Substitutions in a nanobody against a bacterial DUF4440 domain-containing protein

Target, the DUF4440 domain-containing protein: MHDLGIQFFIGLESRVWDALTNGDADADLELLSADFVGVYPTGFASRADHANQLSDGPSIASYSITKAKLIEVSTDAAMLCYRADYQRPQSSVDESMFISSLWLRKDGRWQNTFSQDSPANP

Starting nanobody, numbered sequentially along the chain: EVQLVESGGGLVQPGGSLTLSCAASGFTFSLYFMAWYRQAPGKKRELVAGVSHSGRTHYMDSVKGRFTISRDNAKNSVYLQMNSLRAEDTAVYYCAALAFGFYFQKYWGQGTLVTVSS

A model of the two together, with the target as the first chain:
């Protein structure tokens, strides 16, 4: 179905994490679709809301992606599920969560159109 | 609507103590990284102390051993116990809730002034 394997989608997801780490709102916007929906504890976030978290600089200091699983939805759609471990700027505390991200290919471009996360139990 | 309300600031002599409190509402408190930041005149806002949802703590180097952050999930509150206060601790202290998830939005309280002066 896909020519593209799990490492390709880990690469796409890492570009979003890198945008957060670098405080690069333009990179974040380019990776998210115009109709992006993020589902978070405080409600839904748009593409603009997601990029706006970077208005005061990076939101993340470091991250790693593990336990990745790929759900192939179609030739042009895949869901990446994974564990993230990360640190916030200036903090020494390790935090973790599980994430699901839907990637769609449209007009030759892959964009993240949906993301939802769950807390990792301590 | 997310609300963070700080209290406990004031004027204190060097070597004194203060307890800052922050009451939170409008979100699932137990899931959030809670933090105290401070901003002195002419300086950038800096992370003083933080406590994760699982209770792990972080302190900036200059306050280690003097300050203690704690949270009470039953009361939706976070506290900063400040002991052995120094003139350089003078700042506006802000309670912050750092959103859980791939969307790392920060929410801020109004700030409470701490002045350490003879």
């Amino acid at each position: 179905m896909h020519d593209l394997g799990i490492q390709f989608f880990i690469g796409l997801e890492s570009r979003v994490w890198d945008a957060l780490t670098n405080g690069d709102a333009d990179a974040d916007l380019e990776l998210l679709s115009a109709d992006f929906v993020g589902v978070y504890p405080t409600g839904f976030a748009s593409r603009a809301d997601h990029a706006n978290q970077l208005s005061d600089g990076p939101s993340i200091a470091s991250y790693s992606i593990t336990k990745a699983k790929l759900i192939e939805v179609s030739t042009d759609a895949a869901m990446l599920c994974y564990r993230a471990d990360y640190q916030r700027p200036q903090s020494s505390v390790d935090e973790s969560m599980f994430i699901s991200s839907l990637w769609l290919r449209k007009d030759g471009r892959w964009q993240n159109t949906f993301s939802q996360d769950s807390p990792a139990n301590p | 609507e997310v609300q963070l309300v700080e209290s406990g600031g004031g004027l204190v002599q060097p070597g004194g103590s203060l307890t800052l409190s922050c009451a939170a509402s409008g979100f699932t408190f137990s899931l959030y990284f809670m933090a105290w930041y401070r901003q002195a005149p002419g300086k950038k806002r800096e992370l003083v102390a933080g406590v994760s949802h699982s209770g792990r703590t972080h302190y900036m180097d200059s306050v280690k051993g003097r300050f203690t952050i704690s949270r009470d999930n039953a009361k939706n509150s976070v506290y900063l116990q400040m002991n052995s206060l120094r003139a350089e601790d003078t700042a506006v202290y802000y309670c912050a809730a750092l959103a859980f998830g791939f969307y790392f939005q920060k929410y801020w309280g109004q700030g409470t002034l701490v002045t350490v002066s003879s």

All structures and outcomes here come from computational prediction, not from an assay.

1. Problem: Nanobody Phe33 in CDR1 rests against target Arg88, Val93 and Glu95, while Gln105 in CDR3 grazes target Gln53. What do p.Phe33Val and p.Gln105Tyr do together? Solution: Predicted affinity is far lower, with no reliable pose, so the starting design remains the current lead. Valine may be too short to replace the ring, though either substitution could be responsible.

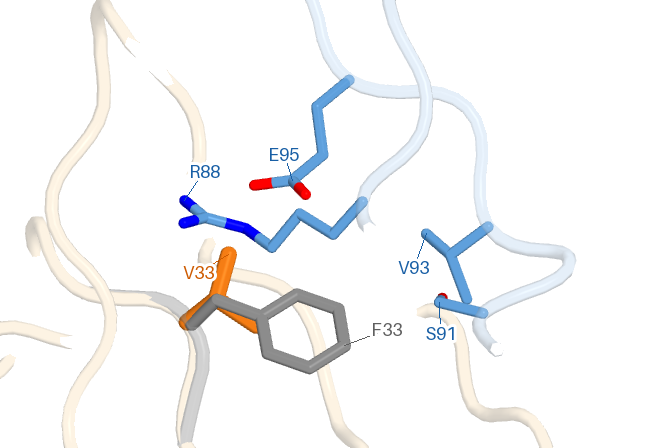
The p.Phe33Val substitution is overlaid on the earlier pose near target Arg88, Val93 and Glu95, with the old side chain gray, the new one orange and target residues blue. In every panel, a dashed line is a polar contact in that particular model; the text counts only contacts that most of the models share.

2. Problem: In CDR3, the Ala99 backbone hydrogen-bonds to target Arg88, and Gly101 lightly touches target Met97 and Asp117. How does p.Ala99Tyr with p.Gly101Tyr fare? Solution: This variant greatly underperforms in silico and is dropped. It cannot be placed confidently, perhaps because two large rings do not fit where the loop runs close to the target.

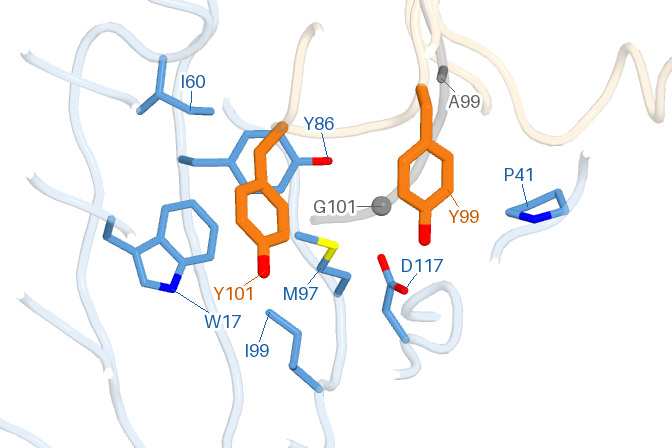
Both p.Ala99Tyr and p.Gly101Tyr are laid onto the earlier pose among target Pro41, Tyr86, Met97 and Asp117.

3. Problem: Ser54 in CDR2 contacts target Pro122, and nanobody Gly101 lies beside target Met97 and Asp117. What follows from p.Ser54Ala and p.Gly101Glu? Solution: The modelled interaction gets much weaker, and the current lead stands. No dependable pose emerges. Glutamate would bring bulk and negative charge near target Asp117, a plausible cause that this pair does not isolate.

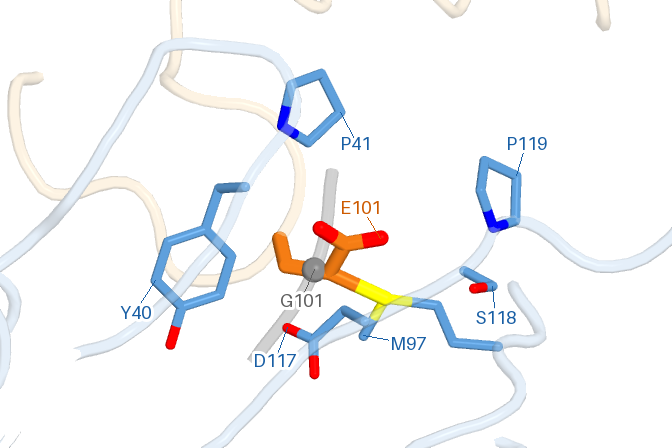
The p.Gly101Glu site is shown with target Tyr40, Met97 and Asp117.

4. Problem: Nanobody Phe100 lies against target Pro41, Met97, Ser118 and Pro119, and nanobody Tyr103 against target Tyr40, Ala45, Asp49, His50 and Gln53. What is the effect of p.Phe100Met with p.Tyr103Lys? Solution: The pair is expected to reduce affinity and is not kept. Met100 retains only target Pro119, and Lys103 only target Tyr40 and Ala45. Nanobody Phe104 also loses target Trp17, Leu20 and Met97, although nanobody Leu31 and Phe102 gain contacts. A slender lysine probably cannot cover the surface that tyrosine does.

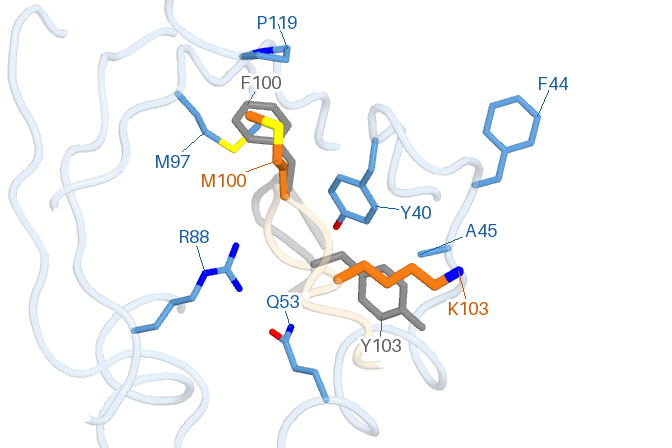
Target Tyr40, Ala45, Met97 and Pro119 appear with p.Phe100Met and p.Tyr103Lys.

5. Problem: Nanobody Phe102 packs against target Val16, Trp17, Leu20 and Met97, and its backbone hydrogen-bonds to target His50 and Asp117. What does p.Phe102Thr do alone? Solution: Predicted affinity is about the same, and the current lead keeps phenylalanine. Thr102 packs only against target Trp17, but retains both backbone bonds, adds another to target Gln53 and bonds to target Asp117 through its hydroxyl. The polar gains seem to offset the lost hydrophobic contact.

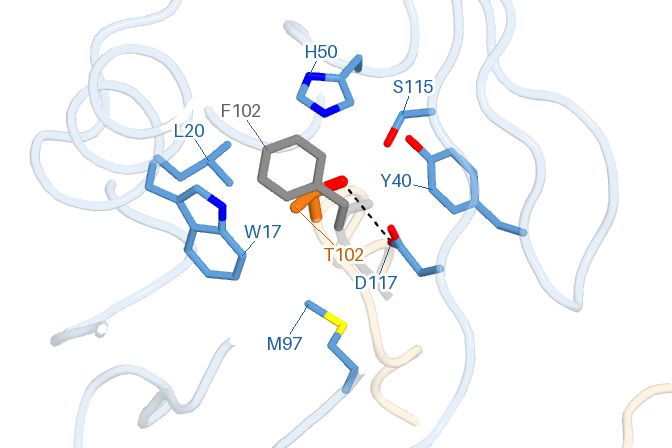
The p.Phe102Thr site is drawn with target Trp17, Leu20, His50 and Asp117.

6. Problem: His58 in CDR2 hydrogen-bonds to target Gln90 and Ser92 and leans on target Ser91. Nanobody Gly101 skims target Met97 and Asp117. What happens with p.His58Leu and p.Gly101Lys? Solution: The variant underperforms badly in silico, lacks a credible pose and is discarded. Leucine cannot make histidine's side-chain hydrogen bonds, and lysine may crowd CDR3. Variants with either charge at 101 have now fared poorly, which suggests a problem of size.

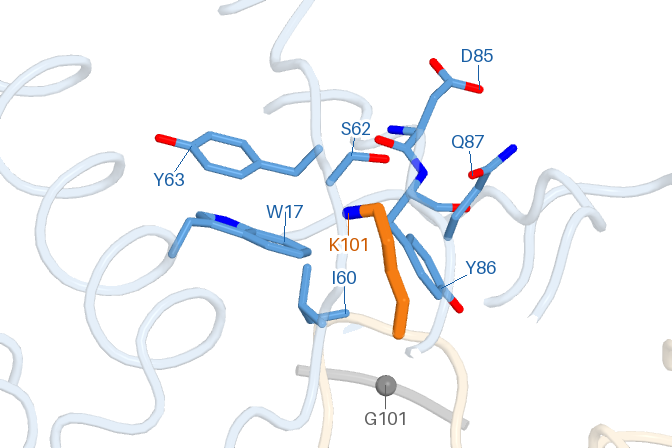
The p.Gly101Lys substitution is superimposed on the earlier pose near target Trp17, Ile60 and Tyr86.

7. Problem: Nanobody Ala99 bonds through its backbone to target Arg88. Nanobody Phe104 contacts target Trp17, Leu20, Ser59, Ile60, Tyr86 and Met97, with a backbone bond to target Gln53. How do p.Ala99Gly and p.Phe104Gln perform? Solution: Predicted affinity is higher, and this variant becomes the current lead. Both backbone bonds survive. Gln104 still touches target Ser59 and now hydrogen-bonds to that residue's backbone and to target Arg88. The backbones of nanobody Gly101 and Phe102 gain bonds to target Tyr86 and Gln53, respectively. Together, flexible glycine and polar glutamine may let the loop settle into a richer hydrogen-bond network.

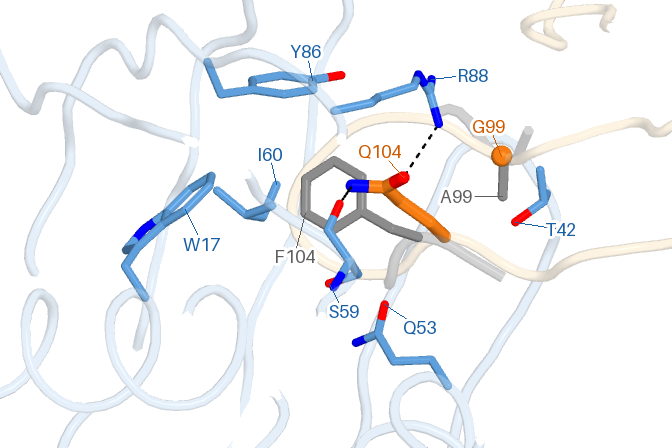
Target Gln53, Ser59, Tyr86 and Arg88 are shown with p.Ala99Gly and p.Phe104Gln.

8. Problem: Ser52 in CDR2 just reaches target Val93. Nanobody Phe102 now contacts target Val16, Trp17, Leu20 and Ser115, with backbone bonds to target His50, Gln53 and Asp117. What comes of p.Ser52Thr with p.Phe102Thr? Solution: The modelled interaction gets stronger, and both substitutions carry forward. Thr52 packs against target Val93, which nanobody Phe33 releases. Thr102 contacts target Trp17 and bonds to target Asp117 through both backbone and hydroxyl. Since p.Phe102Thr was neutral alone, the added methyl at 52 may matter, but the surrounding CDR3 has also changed since then.

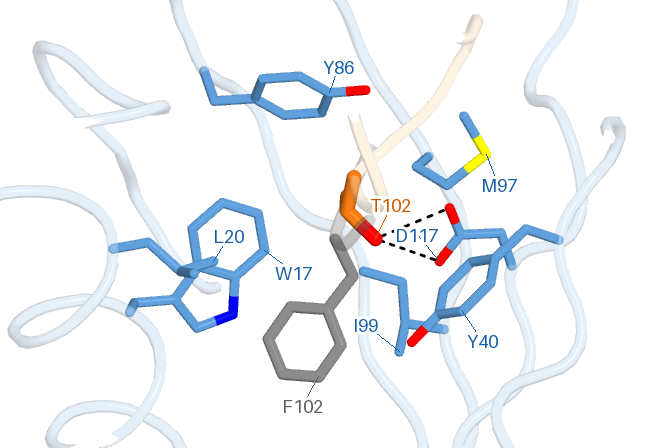
The p.Phe102Thr substitution is seen among target Trp17, Leu20, Met97 and Asp117.

9. Problem: Nanobody Thr102 touches target Trp17 and bonds to target Asp117, while nanobody Tyr103 spans target Tyr40, Ala45, Asp49, His50 and Gln53. What if p.Thr102Val and p.Tyr103Phe remove both hydroxyls? Solution: Predicted affinity is lower, so neither is adopted. Phe103 keeps the same partners. Val102 gains contacts with target His50 and Gln53 but no longer hydrogen-bonds to target Asp117. Valine is close to threonine in shape, so lost polarity is a reasonable explanation.

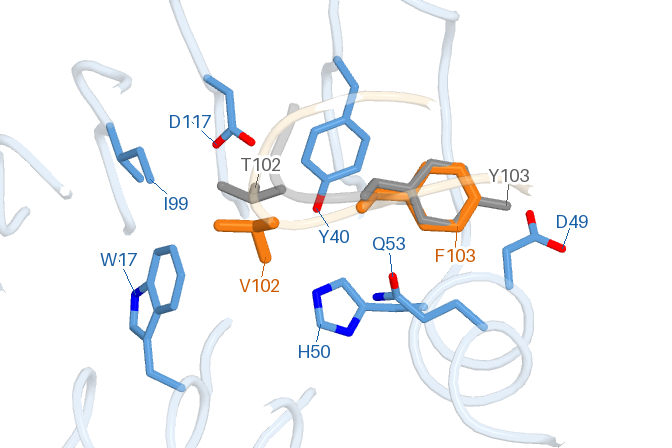
Both p.Thr102Val and p.Tyr103Phe are drawn with target Trp17, Tyr40, His50 and Asp117.

10. Problem: Nanobody Phe33 rests on target Arg88. Nanobody Arg56 lies along target Val93 and hydrogen-bonds to the backbone of target Asp94. How does p.Phe33Tyr with p.Arg56Ser compare? Solution: It underperforms the current lead in silico and is set aside. Tyr33 and Ser56 keep the packing partners, but the bond to target Asp94 disappears, probably because serine lacks arginine's reach.

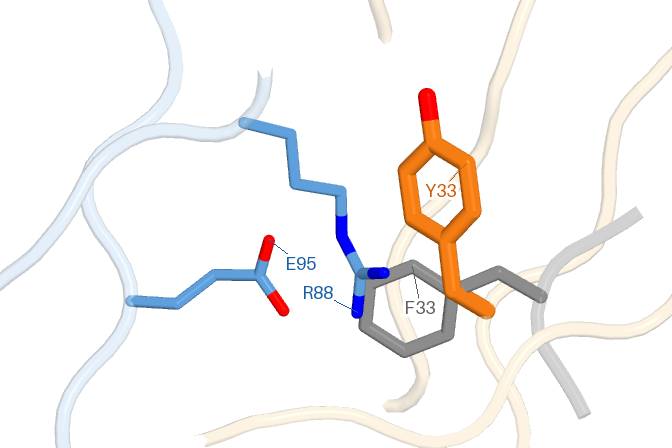
The p.Phe33Tyr site appears beside target Arg88 and Glu95.

11. Problem: Nanobody Gly99 makes a backbone hydrogen bond to target Arg88. What does p.Gly99His do by itself? Solution: It is expected to reduce affinity sharply, so glycine stays. No trustworthy pose is found. The effect belongs to this one substitution, and suggests that a ring either lacks room here or disturbs the turn of the loop.

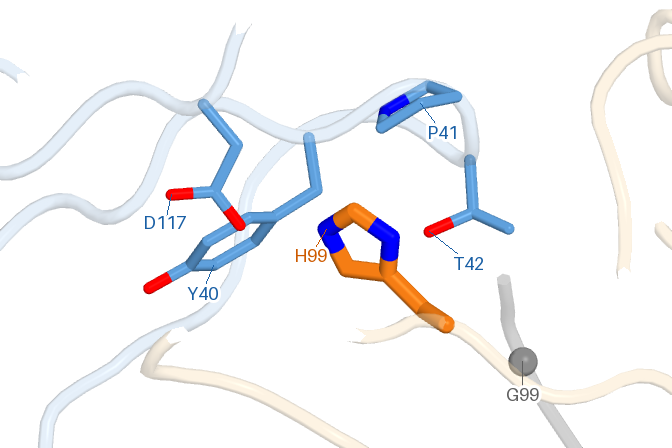
Target Tyr40, Pro41, Thr42 and Asp117 are drawn around p.Gly99His.

12. Problem: Nanobody Phe100 contacts target Pro41, Met97 and Pro119. What is the result of p.Phe100Pro? Solution: The variant outperforms the current lead in silico and replaces it. Pro100 keeps target Pro41 and Met97 and gives up target Pro119, so contacts alone do not explain the gain. Proline restricts the backbone and, between two glycines, may hold CDR3 in a suitable shape.

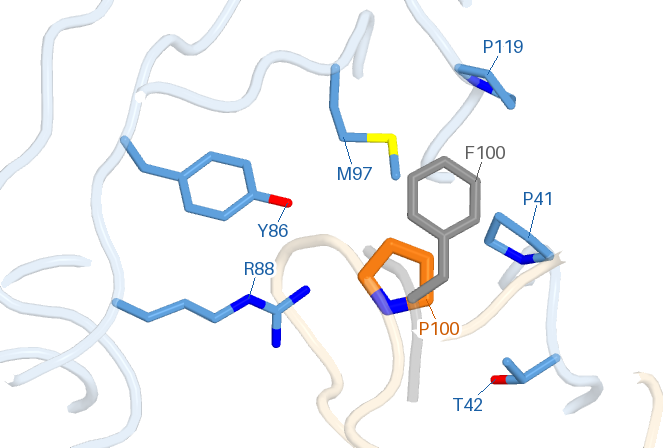
The p.Phe100Pro site is shown with target Pro41, Met97 and Pro119.

13. Problem: In the current lead, Thr52 packs against target Glu95, and the Gly101 backbone bonds to target Tyr86. What do p.Thr52Ser and p.Gly101Thr bring? Solution: The modelled interaction gets far weaker, and both are rejected. Ser52 only brushes target Val93 and Glu95. Thr101 meets target Tyr40, Pro41 and Asp117 but lacks the bond to target Tyr86. Its neighbours Pro100 and Thr102 lose target Met97 and His50, respectively, while a few other contacts form. A side chain at 101 may shift the loop, and looser packing at 52 could add to the cost.

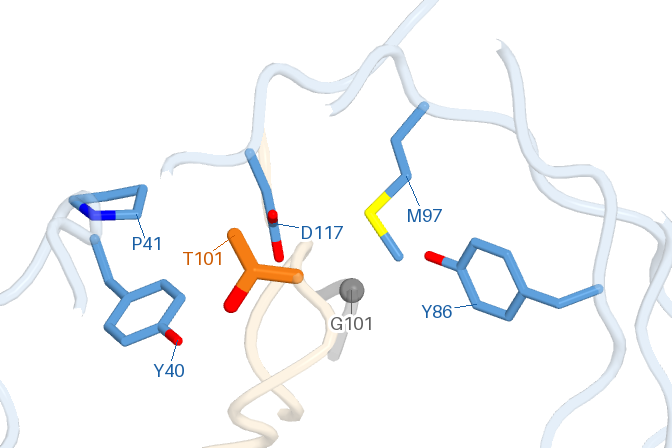
Target Tyr40, Pro41, Tyr86 and Asp117 appear with p.Gly101Thr.

14. Problem: Nanobody Arg56 engages target Val93 and Asp94, and Lys106 in CDR3 forms a salt bridge with target Asp56. How do p.Arg56His and p.Lys106Met fare? Solution: Predicted affinity is lower, leaving the current lead in place. His56 scarcely reaches target Val93 and makes no bond to target Asp94, and Met106 has no stable partner. Losing either long, positively charged side chain could account for the result.

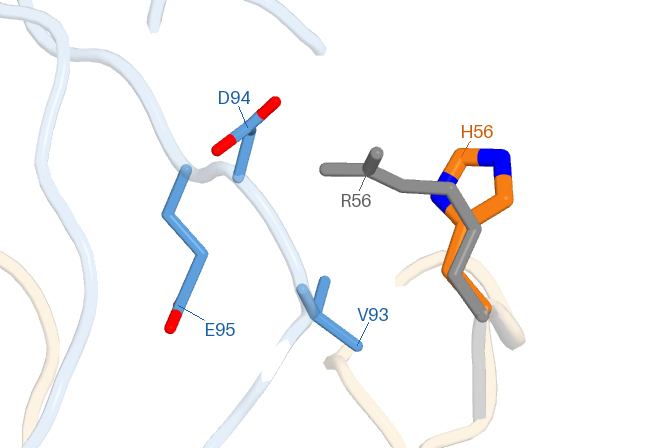
The p.Arg56His site is drawn beside target Val93, Asp94 and Glu95.

15. Problem: Nanobody Thr57 grazes target Val93, while nanobody Gln104 hydrogen-bonds to target Gln53, Ser59 and Arg88. What follows from p.Thr57Met and p.Gln104Phe? Solution: The pair is expected to reduce affinity greatly and is not carried forward. Met57 remains marginal to the interface. Phe104 keeps the backbone bond to target Gln53 and lies against target Ser59 and Ile60, without the broader packing it had in the starting design. The loss of glutamine's side-chain bonds is the likelier cause.

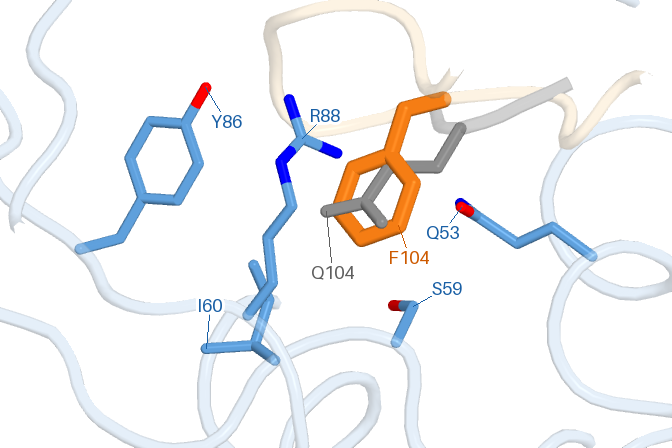
The p.Gln104Phe substitution is shown among target Gln53, Ser59, Ile60 and Arg88.

16. Problem: Leu31 in CDR1 touches target Pro41, and nanobody Gly99 bonds to target Arg88. What happens with p.Leu31Ile and p.Gly99Arg? Solution: Predicted affinity is much lower, and the current lead is unchanged. The variant has no convincing pose. As with tyrosine and histidine, bulk at 99 is the probable obstacle, although the effect of Ile31 cannot be separated.

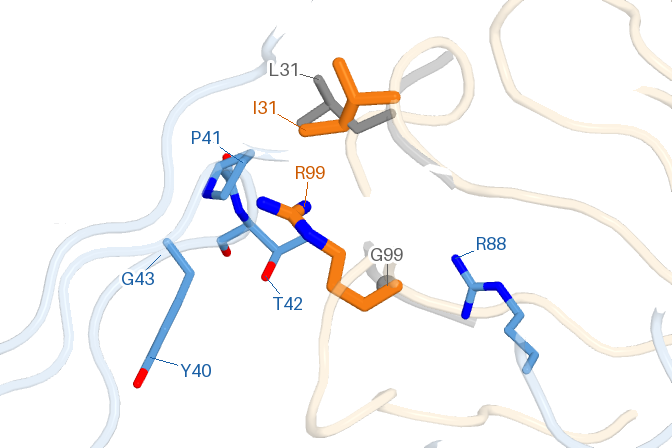
Both p.Leu31Ile and p.Gly99Arg are overlaid on the earlier pose near target Pro41, Thr42 and Arg88.

17. Problem: Nanobody Phe33 contacts target Arg88. Nanobody Thr102 now sits against target Trp17, Leu20 and Asp117, its hydroxyl bonded to the last. What is the effect of p.Phe33Tyr with p.Thr102Met? Solution: The modelled interaction gets weaker, so neither is retained. Tyr33 still meets target Arg88. Met102 keeps the backbone bonds and reaches target Val16, Trp17, Leu20 and Ile99, but has no hydroxyl for target Asp117. Nanobody Leu47 and His58 also lose packing with target Ser91 and Ser92, respectively. These losses may outweigh the added hydrophobic contact.

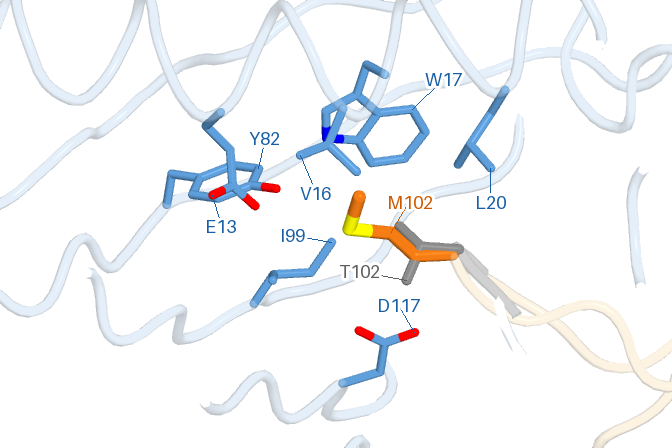
Target Val16, Trp17, Leu20, Ile99 and Asp117 are drawn around p.Thr102Met.

18. Problem: Nanobody Phe33 leans on target Arg88, and His53 in CDR2 lightly touches target Asn121. How does p.Phe33Met with p.His53Gly perform? Solution: This variant underperforms in silico and is not kept. Met33 still contacts target Arg88, while Gly53 has no lasting contact. Such small changes explain little, though a flat ring may suit the arginine better, or glycine may loosen CDR2.

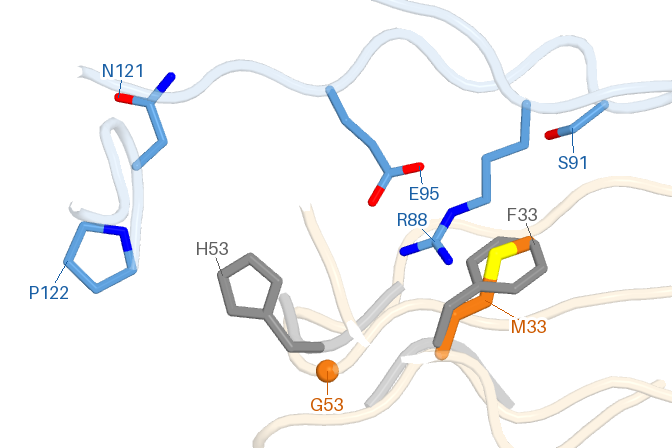
Both p.Phe33Met and p.His53Gly appear with target Arg88, Glu95 and Asn121.

The best design overall is variant 12, which carries p.Ser52Thr, p.Ala99Gly, p.Phe100Pro, p.Phe102Thr and p.Phe104Gln. Its predicted affinity is far higher than that of the starting design, and its interface is modelled with confidence.

Final nanobody: EVQLVESGGGLVQPGGSLTLSCAASGFTFSLYFMAWYRQAPGKKRELVAGVTHSGRTHYMDSVKGRFTISRDNAKNSVYLQMNSLRAEDTAVYYCAALGPGTYQQKYWGQGTLVTVSS

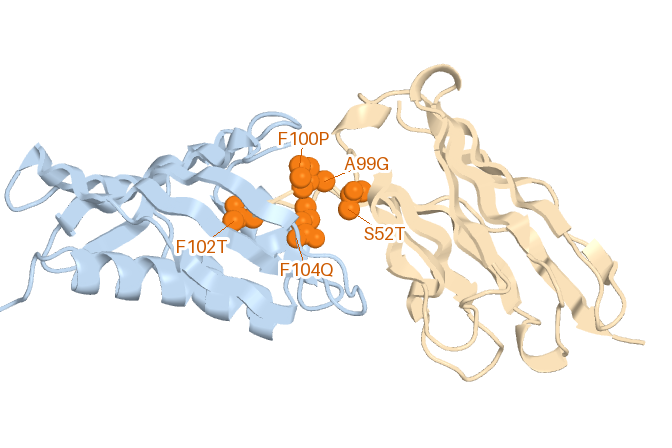
The whole final complex shows the target in pale blue and the nanobody in pale orange, with side chains that differ from the start as orange spheres.

The predictions favor a compact CDR3 whose backbone lies close enough to hydrogen-bond to the target. Nanobody Gly99 and Gly101 bond to target Arg88 and Tyr86, and Pro100 between them rests on target Pro41 and Met97. Further along the loop, the preferred side chains are a small hydroxyl-bearing one at 102 for target Asp117, an aromatic ring at 103 for the surface around target Tyr40 and His50, and an amide at 104 for target Ser59 and Arg88. Nanobody Lys106 adds a positive charge opposite target Asp56.

Outside CDR3, the favored design holds the target stretch from Arg88 to Glu95 with packing from nanobody Phe33, Leu47 and Thr52 and hydrogen bonds from the Leu47 backbone, Arg56 and His58. Most of these preferences are inferred from paired substitutions. The predictions argue most strongly against bulk at nanobody position 99 and against replacing Gly101. They also discourage changing nanobody Phe33, shortening Arg56, or trading the polar side chains at 102 and 104 for hydrophobic ones.